# Mutating a minibinder against a bacterial DUF7662 domain-containing protein

Target sequence: MGKYGLLADYLRHAASPVSMTFDEIDHLVGGLPASARRHRAWWANEADGRHVQARAWVQAGWRVGDVSLTQERVRFARASATDA

Starting binder sequence: SKIVSTAKLKVRGLPATVEVADSGRVTVRLAGKTKVFNVPKAKKVRAFPEKQGGKSYLMVPAFNAKKQPIVLLLLEVDAKGKMTLDRRLTNKVD

Co-folded model of the target and the binder:
Amino acid sequence: MGKYGLLADYLRHAASPVSMTFDEIDHLVGGLPASARRHRAWWANEADGRHVQARAWVQAGWRVGDVSLTQERVRFARASATDA
Amino acid sequence: SKIVSTAKLKVRGLPATVEVADSGRVTVRLAGKTKVFNVPKAKKVRAFPEKQGGKSYLMVPAFNAKKQPIVLLLLEVDAKGKMTLDRRLTNKVD
Repeated sequence: MGKYGLLADYLRHAASPVSMTFDEIDHLVGGLPASARRHRAWWANEADGRHVQARAWVQAGWRVGDVSLTQERVRFARASATDA
Repeated sequence: SKIVSTAKLKVRGLPATVEVADSGRVTVRLAGKTKVFNVPKAKKVRAFPEKQGGKSYLMVPAFNAKKQPIVLLLLEVDAKGKMTLDRRLTNKVD
């Protein structure tokens, strides 16, 4: 489960949606890489799960619905079968 | 036992301190109240406030010596600073 396991576990027990700042996620996972703060693509919901962060929330049944680099905030929502 | 990591923050405007000893003993102090948790292998703690479902939480992730997250303590905090353990989540790293 690795670096993003507690994020996945938190989401698994949370009510949808979940809005978190980058700093909150940083605290939860023990350090958010600089690319997460610079690139929207870091937050993409990878279908093949090659990005370990995306694999963690996607396998927990969630996906990123919105990212703001300016606001330093991400919103997670439970994935629906239509949006898969 | 020796304190090896400390985090300080405010929750609902109240100052809180979270610390972990080299034994894995996690101590959370808020508004004159104390909660103690045994988290084997924990060597580092972090803490941040979070609001979810209309409730205020003190989120306490704990990490082992390899900086891997191992436990999240989710503490609900009421207006007077009373802490209730809502959930203890264990990261299955092994």

All structures and binding effects here, however plausible, are computed rather than measured.

## Round 1: p.Gln52Ile

The p.Gln52Ile mutant looks like a large step backward in predicted binding. Gln52, on the binder's strand 6, hydrogen-bonds to the backbone of Ala15 in a target loop. An isoleucine side chain cannot make that bond, and the variant has no reliable placement on the target. The polar link probably helps to locate the binder. The starting design remains the running best.

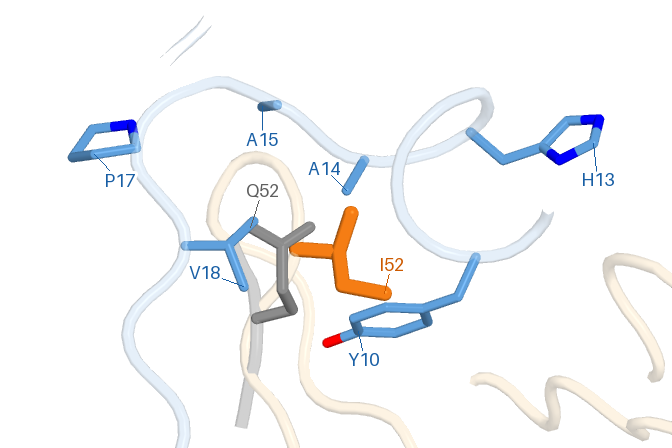
p.Gln52Ile near target Ala15 and Pro17, with the old side chain gray, the new one orange and target residues blue. These views use one predicted model apiece and draw its polar contacts as dashes; a bond that most other predictions lack is treated as absent in the text.

## Round 2: p.Pro61Phe

Carrying p.Pro61Phe, the binder is predicted to interact far more weakly than the running best. Pro61, in binder strand 7, rests against the target's helical Leu28. With phenylalanine there, no convincing complex emerges, perhaps because the large ring has too little room. Proline stays.

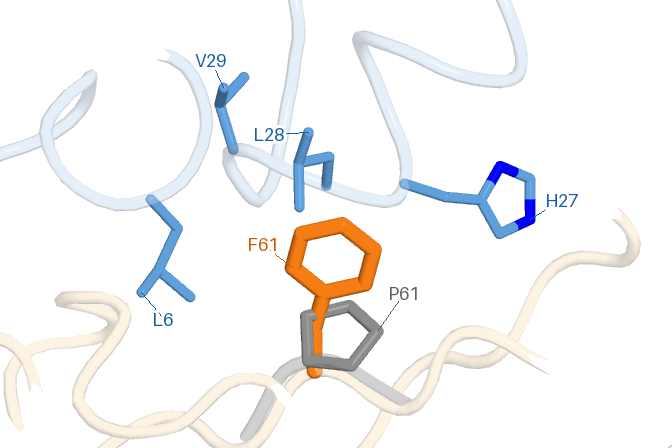
p.Pro61Phe laid onto the earlier design's pose, beside target His27, Leu28 and Val29.

## Round 3: p.Asn91Lys

Computed for p.Asn91Lys: tighter binding to the target. On binder strand 9, Asn91 hydrogen-bonds to the backbone of target Gly2 and touches Gly5 and Leu6. Lysine gives these up to lie against the target's Met1 and Gly2. Elsewhere, binder Arg46 reaches target Gly30, while binder Gln52 sits closer against target Ala15 and adds a hydrogen bond to the Pro17 backbone. The benefit may therefore come partly from better seating of the whole binder. This variant becomes the running best.

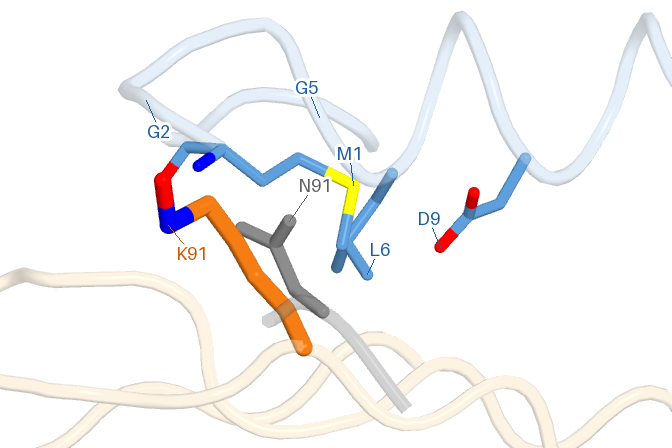
p.Asn91Lys with target Met1, Gly2, Gly5, Leu6 and Asp9.

## Round 4: p.Leu74Met

The predicted outcome of p.Leu74Met is a large loss of binding. Leu74, on binder strand 8, only grazes target Tyr10, whereas methionine makes full contact. The binder also gains contacts from Met59 to target Leu28, from Arg88 to the His13 backbone and from Val93 to Met1.

In exchange, binder Gln52 loses its bond to target Pro17, Leu72 leaves Tyr10, and Arg87 leaves His13. The longer side chain may unsettle its neighbors, though these trades do not clearly explain so large a drop. The mutation is discarded.

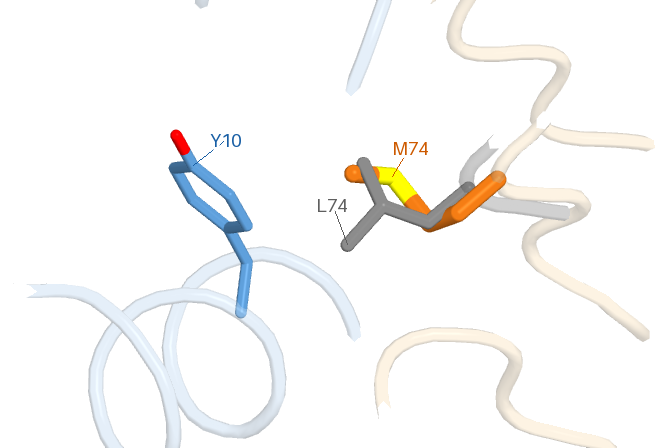
p.Leu74Met beside target Tyr10.

## Round 5: p.Phe48His

With p.Phe48His, predicted binding weakens sharply. Phe48, on binder strand 6, covers a patch formed by the target's Met20, Glu24, His27 and Leu28. Histidine keeps a ring but is smaller and more polar, and the variant finds no dependable binding position. The patch seems to need a broad, nonpolar face, so phenylalanine is retained.

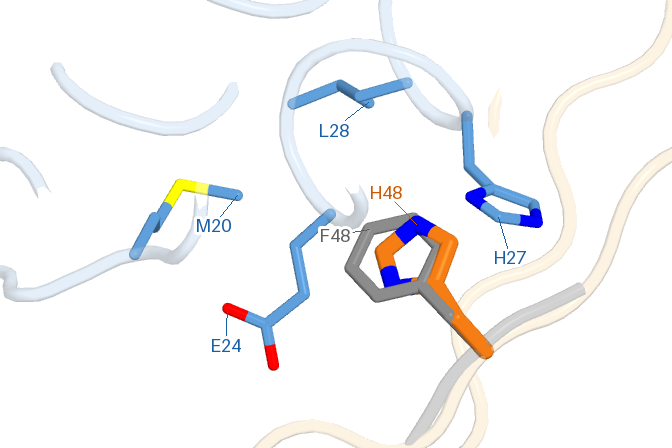
p.Phe48His laid onto the earlier design's pose, with target Met20, Glu24, His27 and Leu28.

## Round 6: p.Arg46His

Modelled engagement of the target by the p.Arg46His variant wanes. From a binder loop, Arg46 forms a salt bridge with target Asp26, hydrogen-bonds to its backbone and leans on His27 and Gly30. Histidine keeps only the His27 contact. Shorter and mostly uncharged, it is probably a poor partner for the aspartate. Arginine stays.

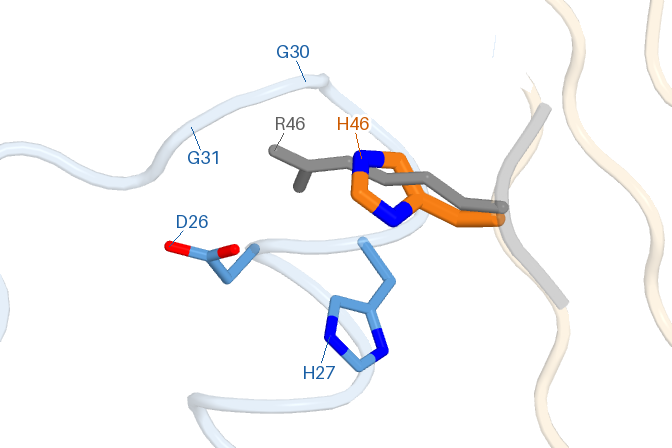
p.Arg46His with target Asp26, His27, Gly30 and Gly31.

## Round 7: p.Arg46Glu/p.Leu72Val

The p.Arg46Glu/p.Leu72Val mutant looks like a major setback in the predictions. The binder docks differently, with Glu46 against target His13 instead of Asp26. On binder strand 8, Leu72 spans the target's Leu6, Tyr10 and Leu28, but valine reaches only Tyr10. Charge repulsion from Asp26 and reduced hydrophobic contact are both plausible causes, and this pair cannot separate them. Neither mutation is kept.

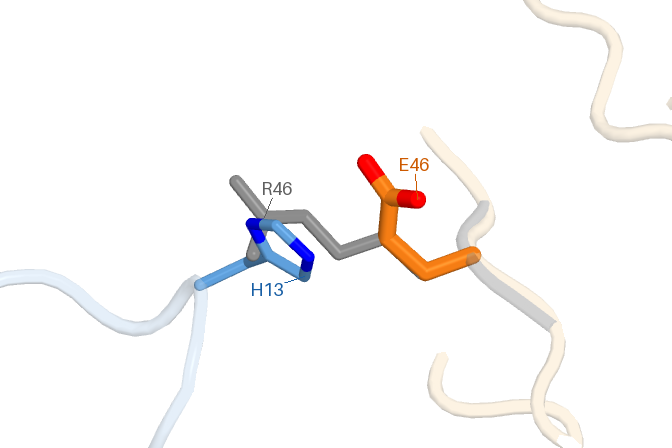
p.Arg46Glu near target His13, with the old binder laid onto the new pose.

## Round 8: p.Phe48Trp/p.Phe63Asn

Carrying p.Phe48Trp/p.Phe63Asn, the binder forms a much weaker predicted interaction than the running best. The pose changes, and Trp48 leaves the phenylalanine's patch to touch and hydrogen-bond with target Asp9 and His13. On binder strand 7, Phe63 lies over target Val29 and Gly30, while asparagine holds no lasting contact. Extra bulk at one site or lost hydrophobic surface at the other could be responsible. Both phenylalanines remain.

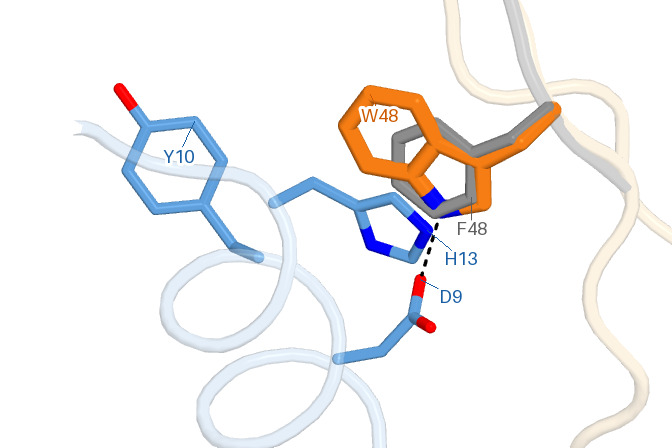
p.Phe48Trp with target Asp9, Tyr10 and His13, the old binder laid onto the new pose.

## Round 9: p.Val71Tyr

Computed for p.Val71Tyr: far weaker binding to the target. Val71, on binder strand 8, just brushes target Leu6. Tyrosine does no more, yet the binder shifts on the target. Its bulk may disturb the binder's own packing, but the direct contacts offer no explanation. Valine stays.

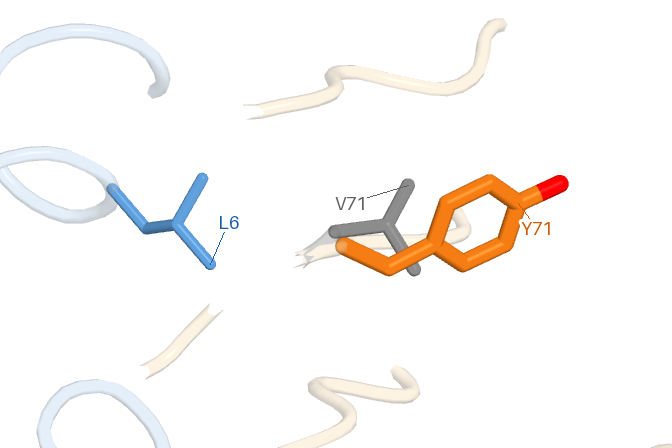
p.Val71Tyr near target Leu6.

## Round 10: p.Leu89Ile

The outcome of p.Leu89Ile is a steep loss of predicted binding. On binder strand 9, leucine and isoleucine both sit against the target's helical Asp9 and His13, so the contacts do not account for the difference. Isoleucine branches closer to the backbone and may fit this surface less well. It is not adopted.

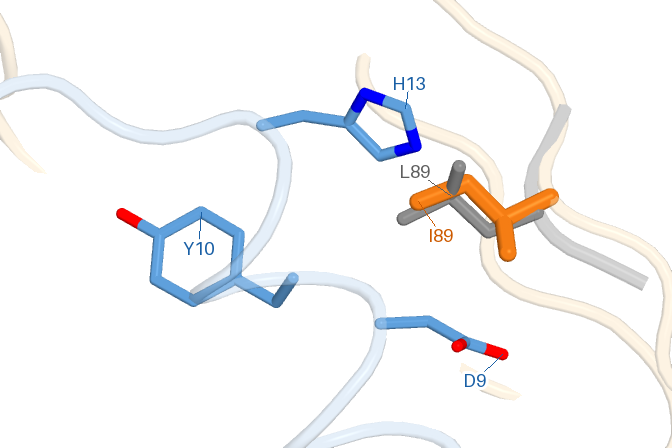
p.Leu89Ile with target Asp9, Tyr10 and His13.

## Round 11: p.Lys91Ile

With p.Lys91Ile, computed binding falls a long way. Binder Lys91 lies along target Met1 and Gly2, while the isoleucine variant cannot be placed with confidence. Both asparagine and lysine support a defined complex, which suggests that this position near the target's N-terminus prefers a polar tip. Lysine is retained.

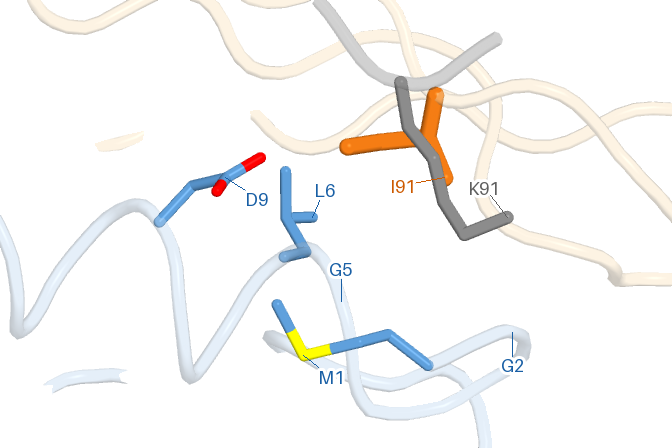
p.Lys91Ile with target Met1, Gly2, Gly5, Leu6 and Asp9.

## Round 12: p.Leu89Phe

Predicted engagement of the target by the p.Leu89Phe variant strengthens. Binder Phe89 meets the same target residues as leucine, Asp9 and His13, but its flat ring may cover them better. Nearby, binder Lys91 now touches target Leu6 and forms a salt bridge with Asp9, and binder Asp86 hydrogen-bonds to target His13. Binder Leu72 loses touch with target Tyr10.

Set beside the isoleucine result, this suggests that shape matters here more than hydrophobicity alone. The variant, carrying Phe89 and Lys91, becomes the running best.

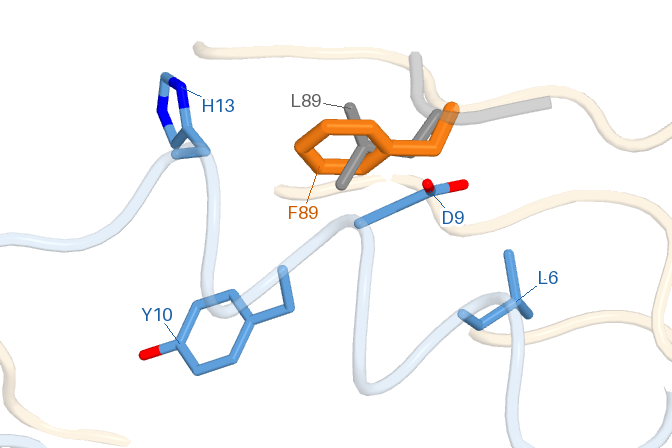
p.Leu89Phe with target Leu6, Asp9, Tyr10 and His13.

## Round 13: p.Pro61Thr/p.Lys91Asn

The p.Pro61Thr/p.Lys91Asn mutant looks like a step backward in modelled binding. Binder Thr61 only skims the target's Leu6, His27 and Leu28. Binder Asn91 restores the hydrogen bond to target Gly2 and keeps Leu6, but forfeits Gly5 and the Asp9 salt bridge.

The binder's Arg46, Phe48 and Phe63 lose target Gly30, Leu28 and Val29, respectively, while its Gln52, Pro69 and Leu72 gain Ala14, Val29 and Tyr10. Undoing the lysine probably costs something, but threonine's share is unknown. Both mutations are dropped.

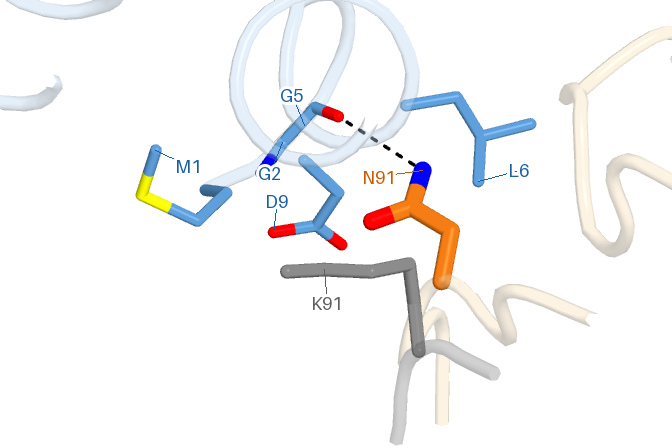
p.Lys91Asn with target Gly2, Gly5, Leu6 and Asp9.

## Round 14: p.Glu50His/p.Leu74Ile

Carrying p.Glu50His/p.Leu74Ile, the binder is expected to interact more strongly than the running best. Glu50, on binder strand 6, puts a negative charge close to target Glu24. Histidine removes that likely repulsion, hydrogen-bonds to target Glu24 and Tyr10, and rests against the tyrosine. Binder Ile74 also settles against target Tyr10, where leucine makes only glancing contact. Binder Lys91 draws closer to target Asp9, and binder Asp86 loses its bond to His13.

Neither mutation is tested alone, so the credit belongs to the pair. Met74 also reaches Tyr10 yet fares poorly, so that contact is no guarantee. Both mutations enter the running best.

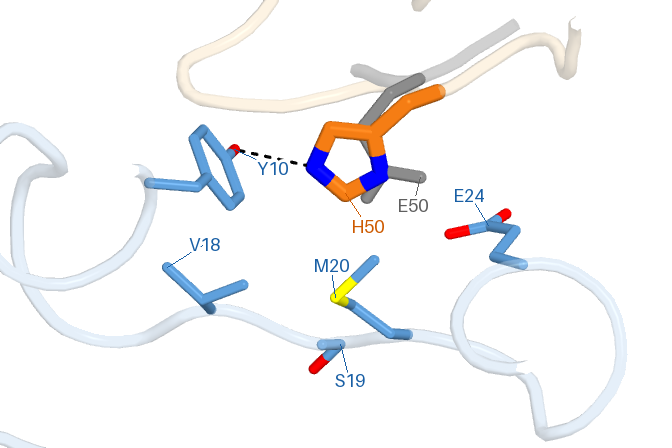
p.Glu50His with target Tyr10, Met20 and Glu24.

## Round 15: p.Phe48Met

Computed for p.Phe48Met: weaker binding to the target. Binder Met48 preserves the contacts with target Glu24, His27 and Leu28 but misses Met20. A flexible, nonpolar chain apparently holds the site better than histidine does, without filling it as the phenyl ring can. Phe48 stays.

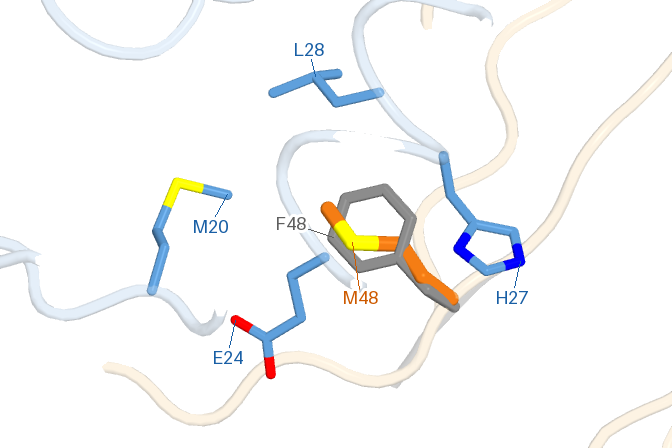
p.Phe48Met with target Met20, Glu24, His27 and Leu28.

## Round 16: p.Pro61Ile

The modelled outcome of p.Pro61Ile is a loss of binding. Binder Ile61 keeps target Leu28 and adds His27. However, binder Arg46 loses target Gly30, and binder His50 loses its close fit against Tyr10 and its hydrogen bond to Glu24. The larger side chain may wedge the surfaces apart, consistent with the phenylalanine result here. Proline is kept.

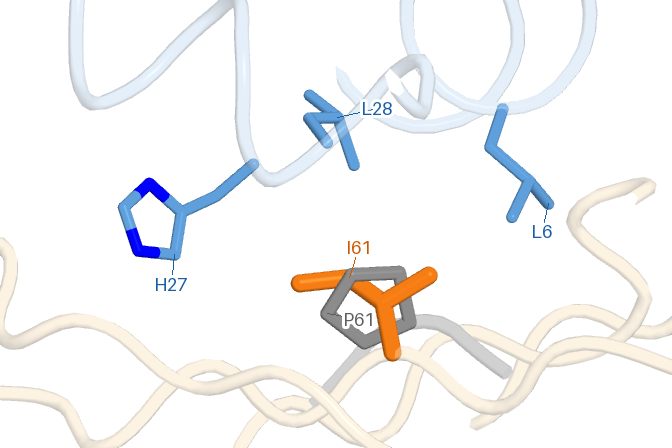
p.Pro61Ile with target Leu6, His27 and Leu28.

## Round 17: p.Gln52Met

With p.Gln52Met, predicted binding weakens. Methionine has roughly the reach of binder Gln52 but lacks its amide. It lies against target Tyr10, and the hydrogen bonds to the Ala15 and Pro17 backbone disappear. As with isoleucine, a nonpolar side chain seems a poor match for this loop. Glutamine remains.

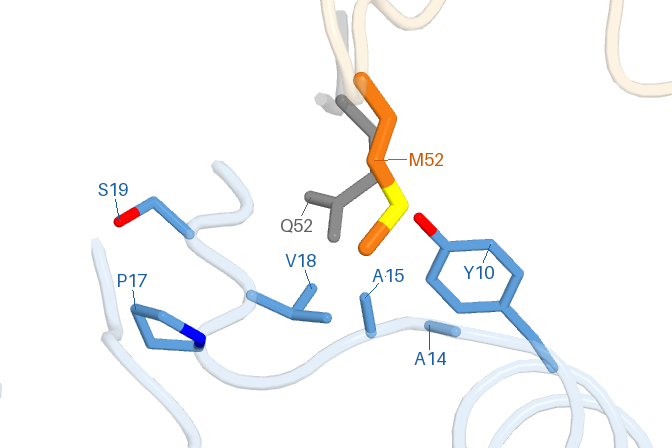
p.Gln52Met with target Tyr10, Ala15 and Pro17.

## Round 18: p.Pro61Val/p.Val71Thr

Computed engagement of the target by the p.Pro61Val/p.Val71Thr variant persists essentially unchanged. Binder Val61 meets target Leu28 as proline does, and binder Thr71, like valine, only grazes Leu6. The binder's Gln52 gains target Val18, while its Arg46, Phe63 and Pro69 lose Gly30, Val29 and Leu6, respectively. Both replacements are close in size to the originals, which may be why the pair is tolerated. The running best stands.

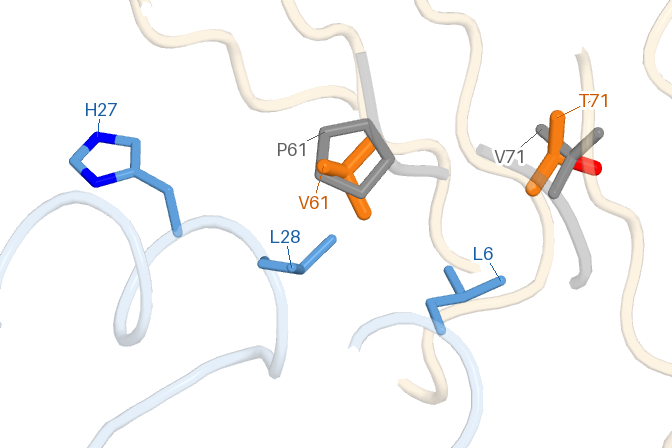
p.Pro61Val/p.Val71Thr with target Leu6, His27 and Leu28.

## Round 19: p.Phe63Ser

The p.Phe63Ser mutant looks like a large step backward in expected binding. Small, polar serine keeps no stable hold on the target, giving up the contacts of binder Phe63 with Val29 and Gly30. Binder Pro69 takes up those partners and binder Pro61 gains target His27, but binder Arg46 loses Gly30 and both its salt bridge and hydrogen bond to Asp26. The ring therefore seems to support the neighboring polar contacts as well as making its own. The mutation is rejected.

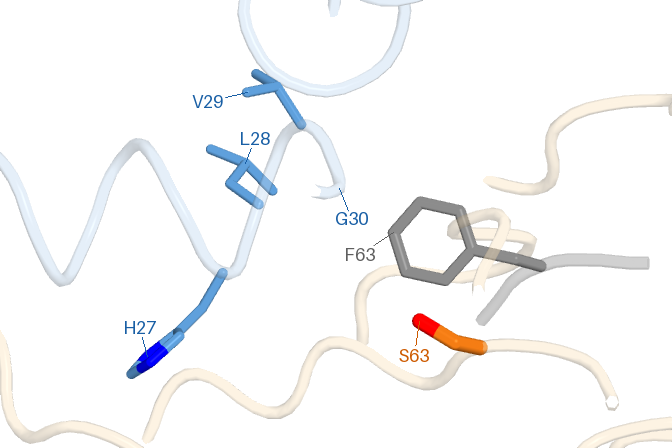
p.Phe63Ser with target His27, Leu28, Val29 and Gly30.

## The best design

The best design overall comes from round 14 and carries p.Glu50His/p.Leu74Ile/p.Leu89Phe/p.Asn91Lys. Its modelled interface is confident, and it is predicted to bind far better than the starting design.

Final binder sequence: SKIVSTAKLKVRGLPATVEVADSGRVTVRLAGKTKVFNVPKAKKVRAFPHKQGGKSYLMVPAFNAKKQPIVLLILEVDAKGKMTLDRRFTKKVD

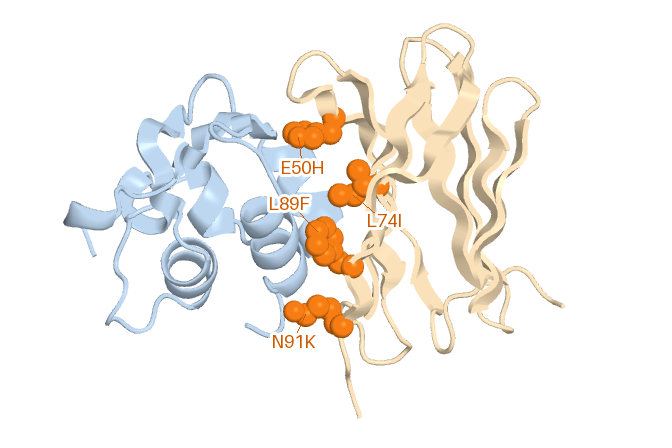
The whole final complex, target pale blue and binder pale orange, with side chains that differ from the start as orange spheres.

## What the target wants

The predictions favor a close-fitting hydrophobic center on the binder's strands. Phenylalanine suits binder position 48, over target Met20, Glu24, His27 and Leu28; position 63, over Val29 and Gly30; and position 89, over Asp9, Tyr10 and His13. Binder position 61 needs something compact against target Leu28, with proline preferred to larger residues. The binder's Met59, Pro69, Leu72 and Ile74 fill in around target Leu6, Tyr10 and Leu28, and its Arg87 rests on His13, though these residues' individual contributions are untested.

Around that center, the predictions favor matched polar partners: binder Arg46 for target Asp26, Lys91 for Asp9, and Gln52 for the backbone of Ala15 and Pro17. Binder His50, bridging target Tyr10 and Glu24, is favored in combination with Ile74.

They argue against nonpolar replacements at binder positions 52 and 91, smaller or more polar residues at 48 and 63, histidine at 46, and bulk at 61 or 71. Acidic side chains facing target Glu24 or Asp26 are probably best avoided too. Even conservative swaps need checking, since methionine at binder position 74 and isoleucine at 89 both bring large predicted losses.